Designing a minibinder against the flagellar chaperone FliS

The target is FliS from an unclassified Candidatus Riflebacteria bacterium, a chaperone that escorts flagellin for secretion. Its binding site here is a mostly helical surface, with hydrophobic side chains flanked by polar and charged ones.

Target sequence: MNNPYNQKAAYRKTQVETASPEALILMLYDGALRFIGQAEIAFEEKNIEQISNLLLRIQAIFAELMTALDKEKGGEIAVNLERLYVFFLEKLGDANIKKDVAPLLEIKPLIQNLRNTWEMAMQRHQNSAPAAPPRPRLNVAV

The starting binder, 65 residues long: MSVEEEQQEILRRFREKAKKYGAEEEYEKVEEEYKEYKAEGASPEFILALFMIFAVFLSLVAKNQ

Computed backbone of the complex, before any changes:
């Protein structure tokens, strides 16, 4: 139920009006990329507390995205995203434990690519008409 | 089969799907990125992540057809 104070604050400052679920995912990816940029600066400054704080925030974004996956309805999409998020979470943990920017720099272009790929896929369709593809025998454990 | 042979097989399947869904231009970009990253010595895990991103793209495009 809308609270008048919350409604008035939303009118003044809202940047999100009625975002689709796909647009909300893009906003989360953009948020992660923004925190990555800030973390790169924190690494340059050797600000250990800020490095840890920012890397944990980035991990929280991907953990949230991972818990939101619907593996039953998402099929191959959900499986591939889960593996990607696990890979990112592992690299973020490495960067934080070692206080080493290299794992962060490694995954940054992948996260950017994922964000751009998601955006491009949504631009190609605005109508619902899908049939789920068959699951290919893609062996990701290779 | 070597890691590179498996990577080439995955790319072949991607090309077929991309052609089916009208996404050949996007496939060509992924193939170029793969060649560049492989030349830079990217790990098999990094290459797999790149491929999983494209697999997500293809699945999203297919879902809306």
């Amino acid at each position: 139920m809308n609270n008048p104070y919350n409604q008035k604050a939303a009118y003044r400052k809202t940047q999100v009006e009625t975002a689709s679920p796909e647009a909300l995912i893009l906003m989360l990816y953009d948020g992660a990329l923004r925190f990555i940029g800030q973390a790169e600066i924190a690494f340059e400054e050797k600000n250990i507390e800020q490095i840890s704080n920012l890397l944990l925030r980035i991990q929280a974004i991907f953990a949230e995205l991972m818990t939101a996956l619907d593996k039953e309805k998402g099929g191959e999409i959900a499986v591939n995203l889960e593996r990607l998020y696990v890979f990112f979470l592992e690299k973020l943990g490495d960067a934080n434990i070692k206080k080493d920017v290299a794992p962060l720099l490694e995954i940054k272009p992948l996260i950017q690519n994922l964000r751009n790929t998601w955006e491009m896929a949504m631009q190609r369709h605005q109508n619902s008409a899908p049939a789920a593809p068959p699951r290919p025998r893609l062996n990701v454990a290779v | 089969m070597s890691v590179e042979e498996e990577q080439q097989e995955i790319l072949r399947r991607f090309r077929e799907k991309a052609k089916k869904y009208g996404a050949e231009e996007e496939y060509e970009k992924v193939e170029e990125e793969y060649k560049e990253y492989k030349a830079e010595g990217a790990s098999p895990e990094f290459i797999l992540a790149l491929f999983m991103i494209f697999a997500v793209f293809l699945s999203l495009v297919a879902k809306n057809q």

The binder meets the site mainly through its third helix, where substitutions lie unless otherwise noted. All structures and outcomes here come from prediction, not measurement, and real binding may differ. Each mutant is made from the best design so far and compared with it.

What does Ile53→Thr do in the middle of the interface? It is predicted to stabilize the complex and is carried forward. Isoleucine touches the target's Leu84, Leu110, Asn113, Leu114 and Thr117, while the smaller threonine keeps only the leucines. The binder shifts, its Ala49 leaving target Leu110 and its Glu45 arriving at target Phe87, close to Glu90. Less bulk may let the helix settle more comfortably.

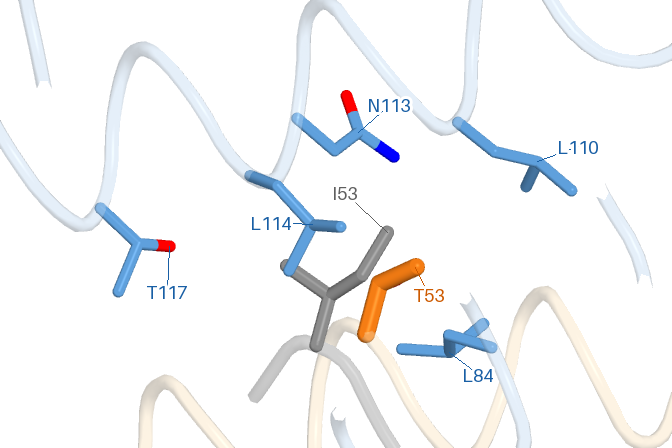
Ile53→Thr, with the old side chain in gray, the new one in orange, and target residues, including Leu84, Leu110 and Leu114, in blue. Dashes in these pictures mark polar contacts in a single prediction; the description keeps to bonds found in a majority of the models.

How does Ser59→Leu fare? Computed binding goes down. Serine lies against the target's Ile77, seemingly a natural partner for leucine, yet the mutant cannot be placed reliably on the target. There may be little room for a larger side chain.

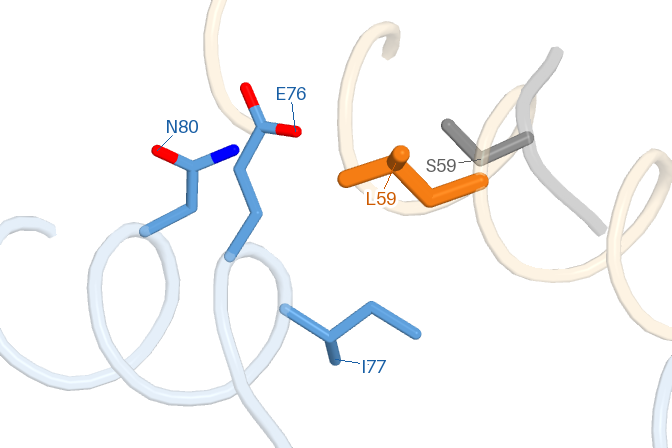
Ser59→Leu with target Glu76, Ile77 and Asn80.

What about Met52→Ile? This mutant comes out behind in the prediction. Isoleucine retains methionine's contacts with target Arg83 and Leu84 and adds Asn80, but the binder's Thr53 loses target Leu84 and Leu110. Branching close to the backbone may disturb the neighboring residue's fit in this design.

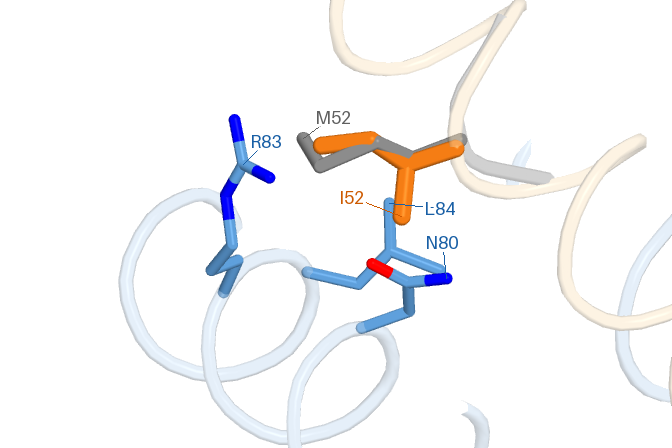
Met52→Ile with target Asn80, Arg83 and Leu84.

What happens when Met52→Ile is combined with Val56→Leu and Val61→Phe? The set is predicted to be strongly deleterious, and no dependable binding arrangement emerges. Beforehand, Val56 nestles against the target's Leu81 and Leu114, while Val61 has no consistent partner. Added bulk could crowd the interface, but the individual effects cannot be separated.

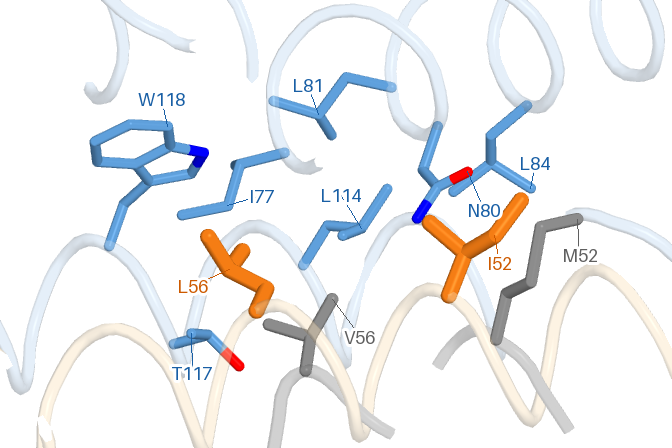
Val56→Leu and Met52→Ile with target residues including Asn80, Leu81, Leu84 and Leu114.

How does Leu60→Arg change things? Computed binding falls sharply. Leucine makes a hydrophobic contact with the target's Ile77, and with arginine the binder's placement becomes uncertain. A charged group is probably costly to bury on this nonpolar surface.

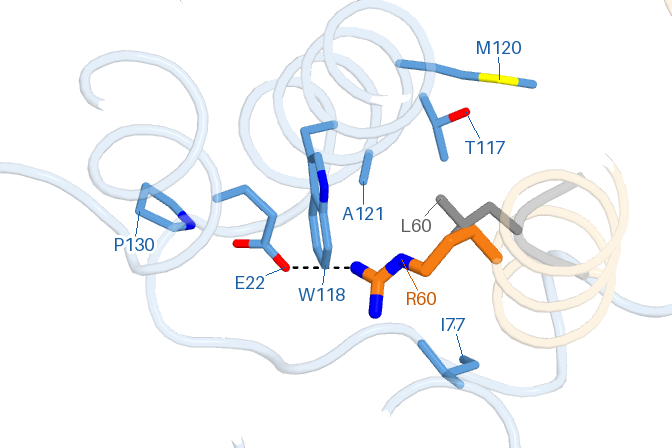
Leu60→Arg with target residues including Ile77, Trp118 and Ala121.

What comes of Glu45→Arg, near the start of the third helix? It is computed to be favorable and joins Thr53 in the best design so far. Both side chains rest against the target's Phe87, but glutamate puts a negative charge near target Glu90, whereas arginine forms a salt bridge with it. Turning repulsion into attraction is the likely explanation.

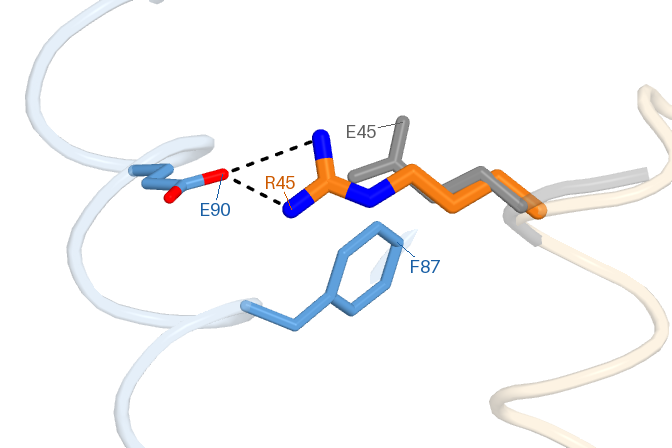
Glu45→Arg with target Phe87 and Glu90.

What if Glu9→Lys, in the first helix, comes together with Met52→Ile and Asn64→Ser? The mutant comes out far behind in the prediction. Position 9 has no regular target contact in either form. Ser64 meets target His125, where asparagine only grazed Ala121, and Ile52 again adds target Asn80. The binder's Thr53 trades target Leu84 and Leu110 for Asn113, and its Glu33 loses a hydrogen bond to that asparagine. The loosening around Thr53 echoes Met52→Ile alone, though any of the substitutions could contribute.

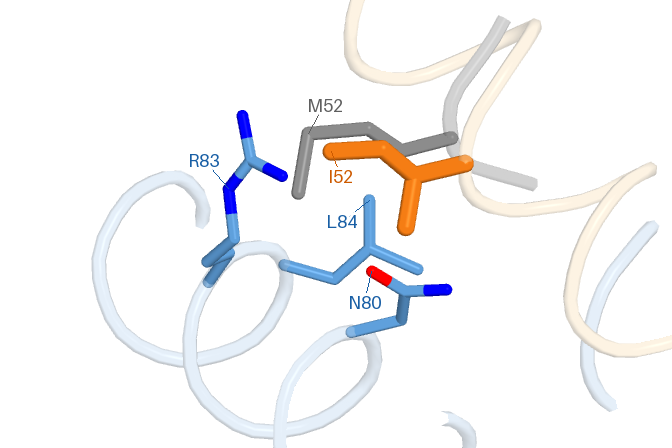
Met52→Ile with target Asn80, Arg83 and Leu84.

Where does Ser59→Trp lead? It is predicted to destabilize the complex severely. Tryptophan keeps serine's contact with target Ile77, while the binder's Val56 gains Ile77 and its Leu60 gains target Thr117. These added contacts do not explain the decline, although the result fits the idea that position 59 suits a small side chain.

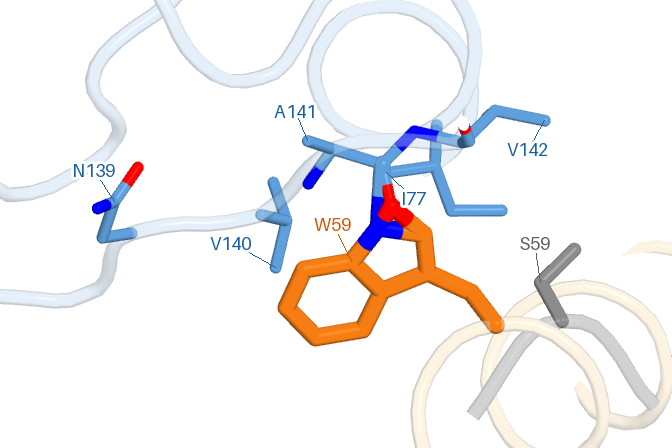
Ser59→Trp with target Ile77 and the stretch from Asn139 to Val142.

And Glu26→Arg, in the second helix, with Ala49→Leu and Ser59→Leu? Together they are computed to be highly unfavorable, leaving the binder without a well-defined position. Glu26 has no lasting target contact at this stage, while Ala49 touches target Phe87 and Ser59 touches Ile77. Enlarging both small residues may hold the helix off the surface, but the charge reversal could matter too.

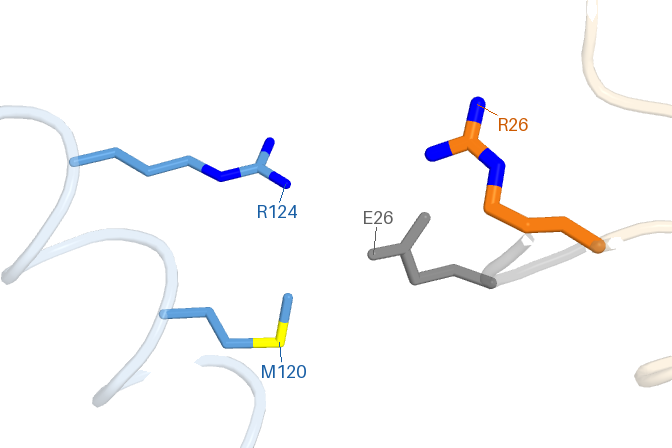
Glu26→Arg, laid onto the earlier design's pose, with target Met120 and Arg124.

What is the effect of Val56→Ala? Computed binding drops steeply, and the prediction no longer settles on a complex. Valine reaches the target's Leu81 and Leu114, and alanine is probably too short to fill the space between them, leaving a gap in the hydrophobic center.

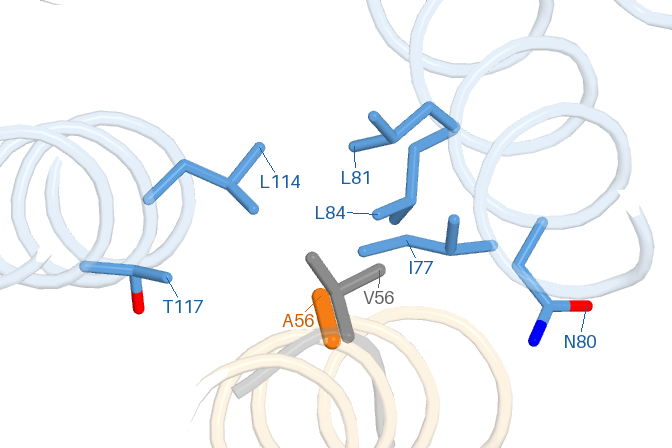
Val56→Ala with target residues including Leu81, Leu84 and Leu114.

How does Met52→Val compare? It is predicted to be very deleterious, with no trustworthy placement of the binder. Methionine's long, flexible side chain lies along target Arg83 and Leu84. Valine is branched like isoleucine but shorter still, so it may lack the reach this spot needs.

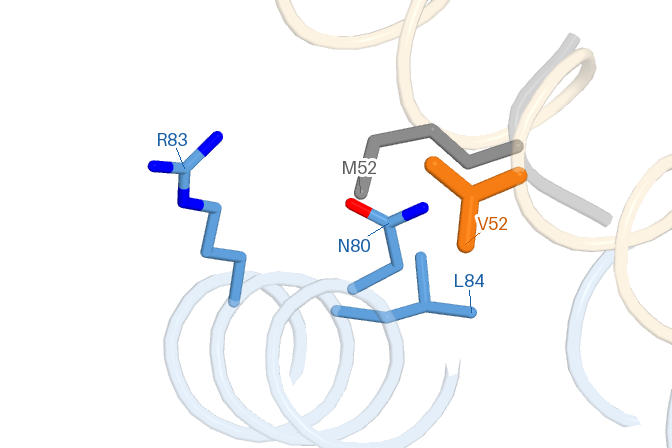
Met52→Val with target Asn80, Arg83 and Leu84.

What follows from Phe57→Met? The substitution is predicted to be neutral and is not kept. Methionine touches the target's Thr117 and Met120 just as phenylalanine does, which suggests that an aromatic ring is not required here.

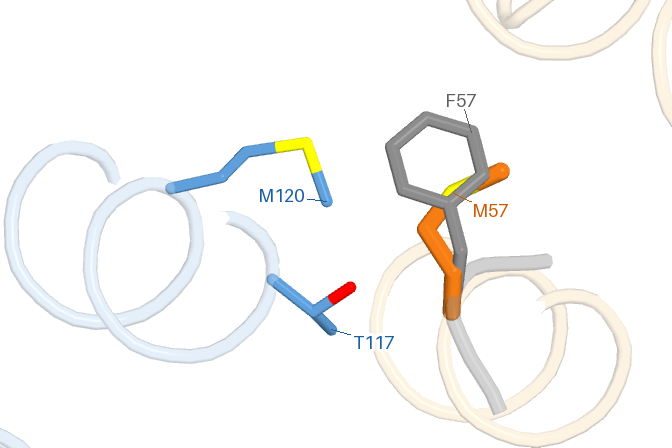
Phe57→Met with target Thr117 and Met120.

What do Glu32→Arg, in the second helix, Leu48→Lys and Asn64→Ser do together? The mutant comes out far ahead in the prediction, and all three are carried forward. Positions 32 and 48 make no persistent target contact just before or after the change. Where Asn64 merely brushed target Ala121, Ser64 lies against target Arg124 and hydrogen bonds to it, perhaps securing the end of the helix. Serine cannot take sole credit, however. It also appeared in a mutant that fared poorly, and the new positive charges could act through longer-range electrostatics or the binder's own fold.

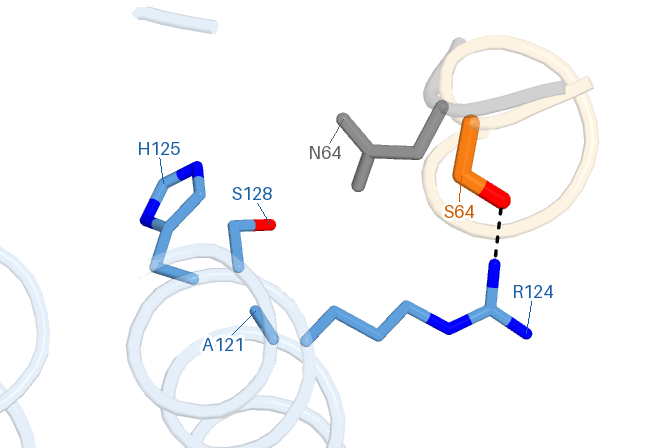
Asn64→Ser with target Ala121, Arg124, His125 and Ser128.

How does Ser59→Leu behave in this new background? It is computed to be unfavorable. Leucine keeps the contact with target Ile77 and adds Glu76, but the binder's Lys63 loses its own contact with Ile77. A larger residue seems to gain its place at a neighbor's expense.

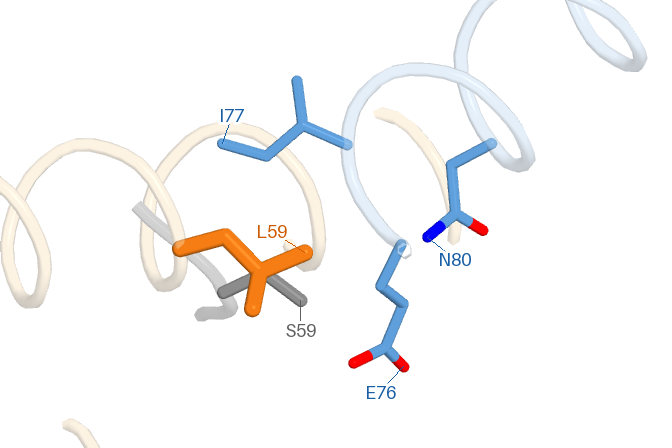
Ser59→Leu with target Glu76, Ile77 and Asn80.

What results from combining Arg45→Gly, Met52→Lys and Val56→Leu? They are predicted to destabilize the complex greatly, and the binder finds no convincing position. Glycine cannot make the salt bridge to target Glu90 or cover Phe87, lysine would bring a positive charge near target Arg83, and leucine adds bulk at target Leu81 and Leu114. Each is a plausible cause, and none is tested alone.

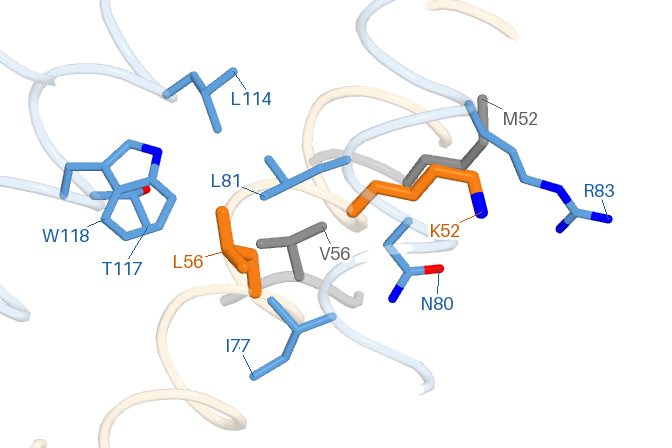
Val56→Leu and Met52→Lys with target residues including Leu81, Arg83 and Leu114.

What does Met52→Ile do by itself at this stage? Computed binding is essentially unchanged, and methionine stays. Isoleucine again touches target Asn80 as well as Arg83 and Leu84, but now the binder's Thr53 keeps its contacts. The earlier penalty therefore seems to depend on the surrounding design.

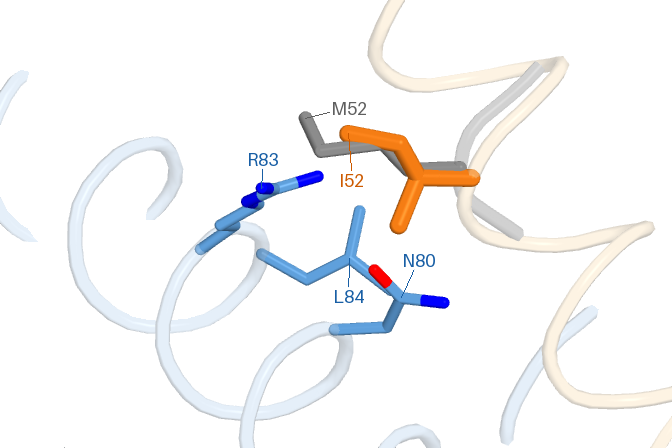
Met52→Ile with target Asn80, Arg83 and Leu84.

How about Phe57→Thr? It comes out about level in the prediction, so phenylalanine remains. Threonine still touches target Met120 and replaces the ring's contact with Thr117 by a hydrogen bond, while the binder's Lys29 gains a hydrogen bond to target Asn113. These polar interactions may offset the lost hydrophobic surface.

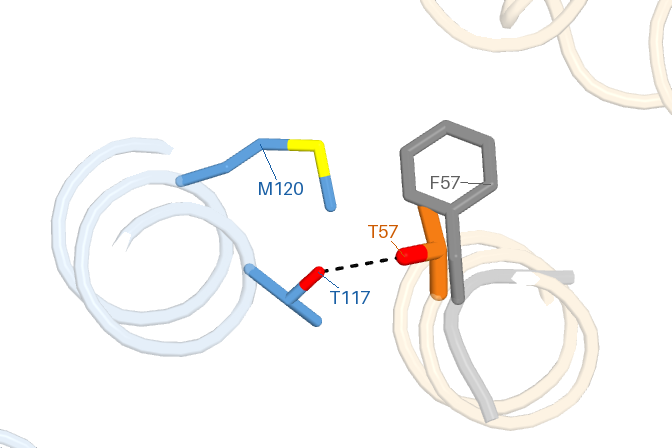
Phe57→Thr with target Thr117 and Met120.

What difference does Phe46→Tyr make? It is predicted to be deleterious. Tyrosine retains phenylalanine's contacts with target Glu106 and Leu110, adds Phe87, and hydrogen bonds to the backbone of Glu106. The binder's Lys29 also bonds to target Asn113. The contacts offer no explanation for the setback, though removing water from the hydroxyl may carry a cost.

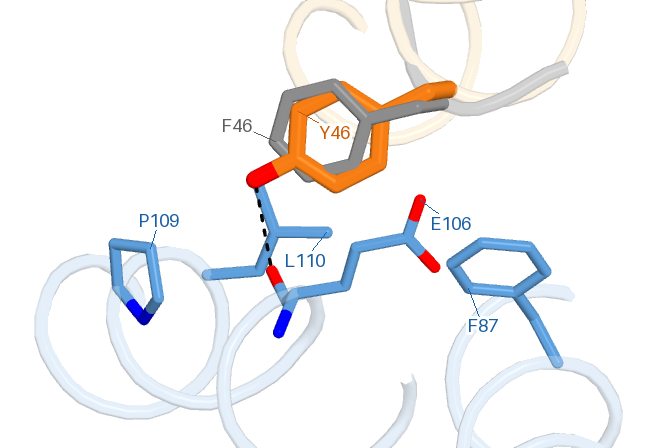
Phe46→Tyr with target Phe87, Glu106, Pro109 and Leu110.

The best design overall carries Glu32→Arg, Glu45→Arg, Leu48→Lys, Ile53→Thr and Asn64→Ser. It comes out far ahead of the starting binder in the prediction, with a confidently modelled interface.

Its sequence: MSVEEEQQEILRRFREKAKKYGAEEEYEKVEREYKEYKAEGASPRFIKALFMTFAVFLSLVAKSQ

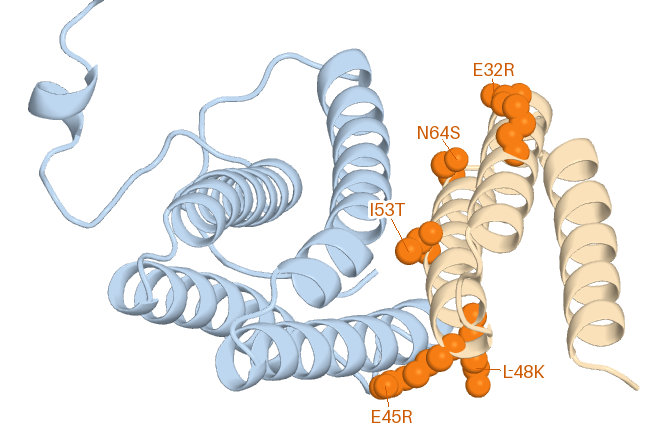
The whole final complex, with the target in pale blue, the binder in pale orange and the side chains that differ from the start as orange spheres.

The predictions favor a helix whose side chains are closely matched in size to the target's hydrophobic center. On the binder, that means threonine rather than isoleucine at 53 against target Leu84, Leu110 and Leu114, valine at 56 against Leu81 and Leu114, and leucine at 60 against Ile77 and Trp118. Position 52 suits methionine along target Arg83 and Leu84, with isoleucine tolerated only in the final background. Phenylalanine is preferred to tyrosine at 46, and small serine at 59. Position 57 is more forgiving, accepting phenylalanine, methionine or threonine.

Toward the ends of the helix, the predictions favor complementary polar groups: arginine at 45 for target Glu90 and, less certainly, serine at 64 for target Arg124, accompanied by Arg32 and Lys48 on the binder. They argue against a negative charge at 45, arginine at 60, bulk at 59, and shrinking 52 to valine or 56 to alanine. Extra contacts alone do not reliably raise computed binding, so each substitution is best judged along with what happens to its neighbors.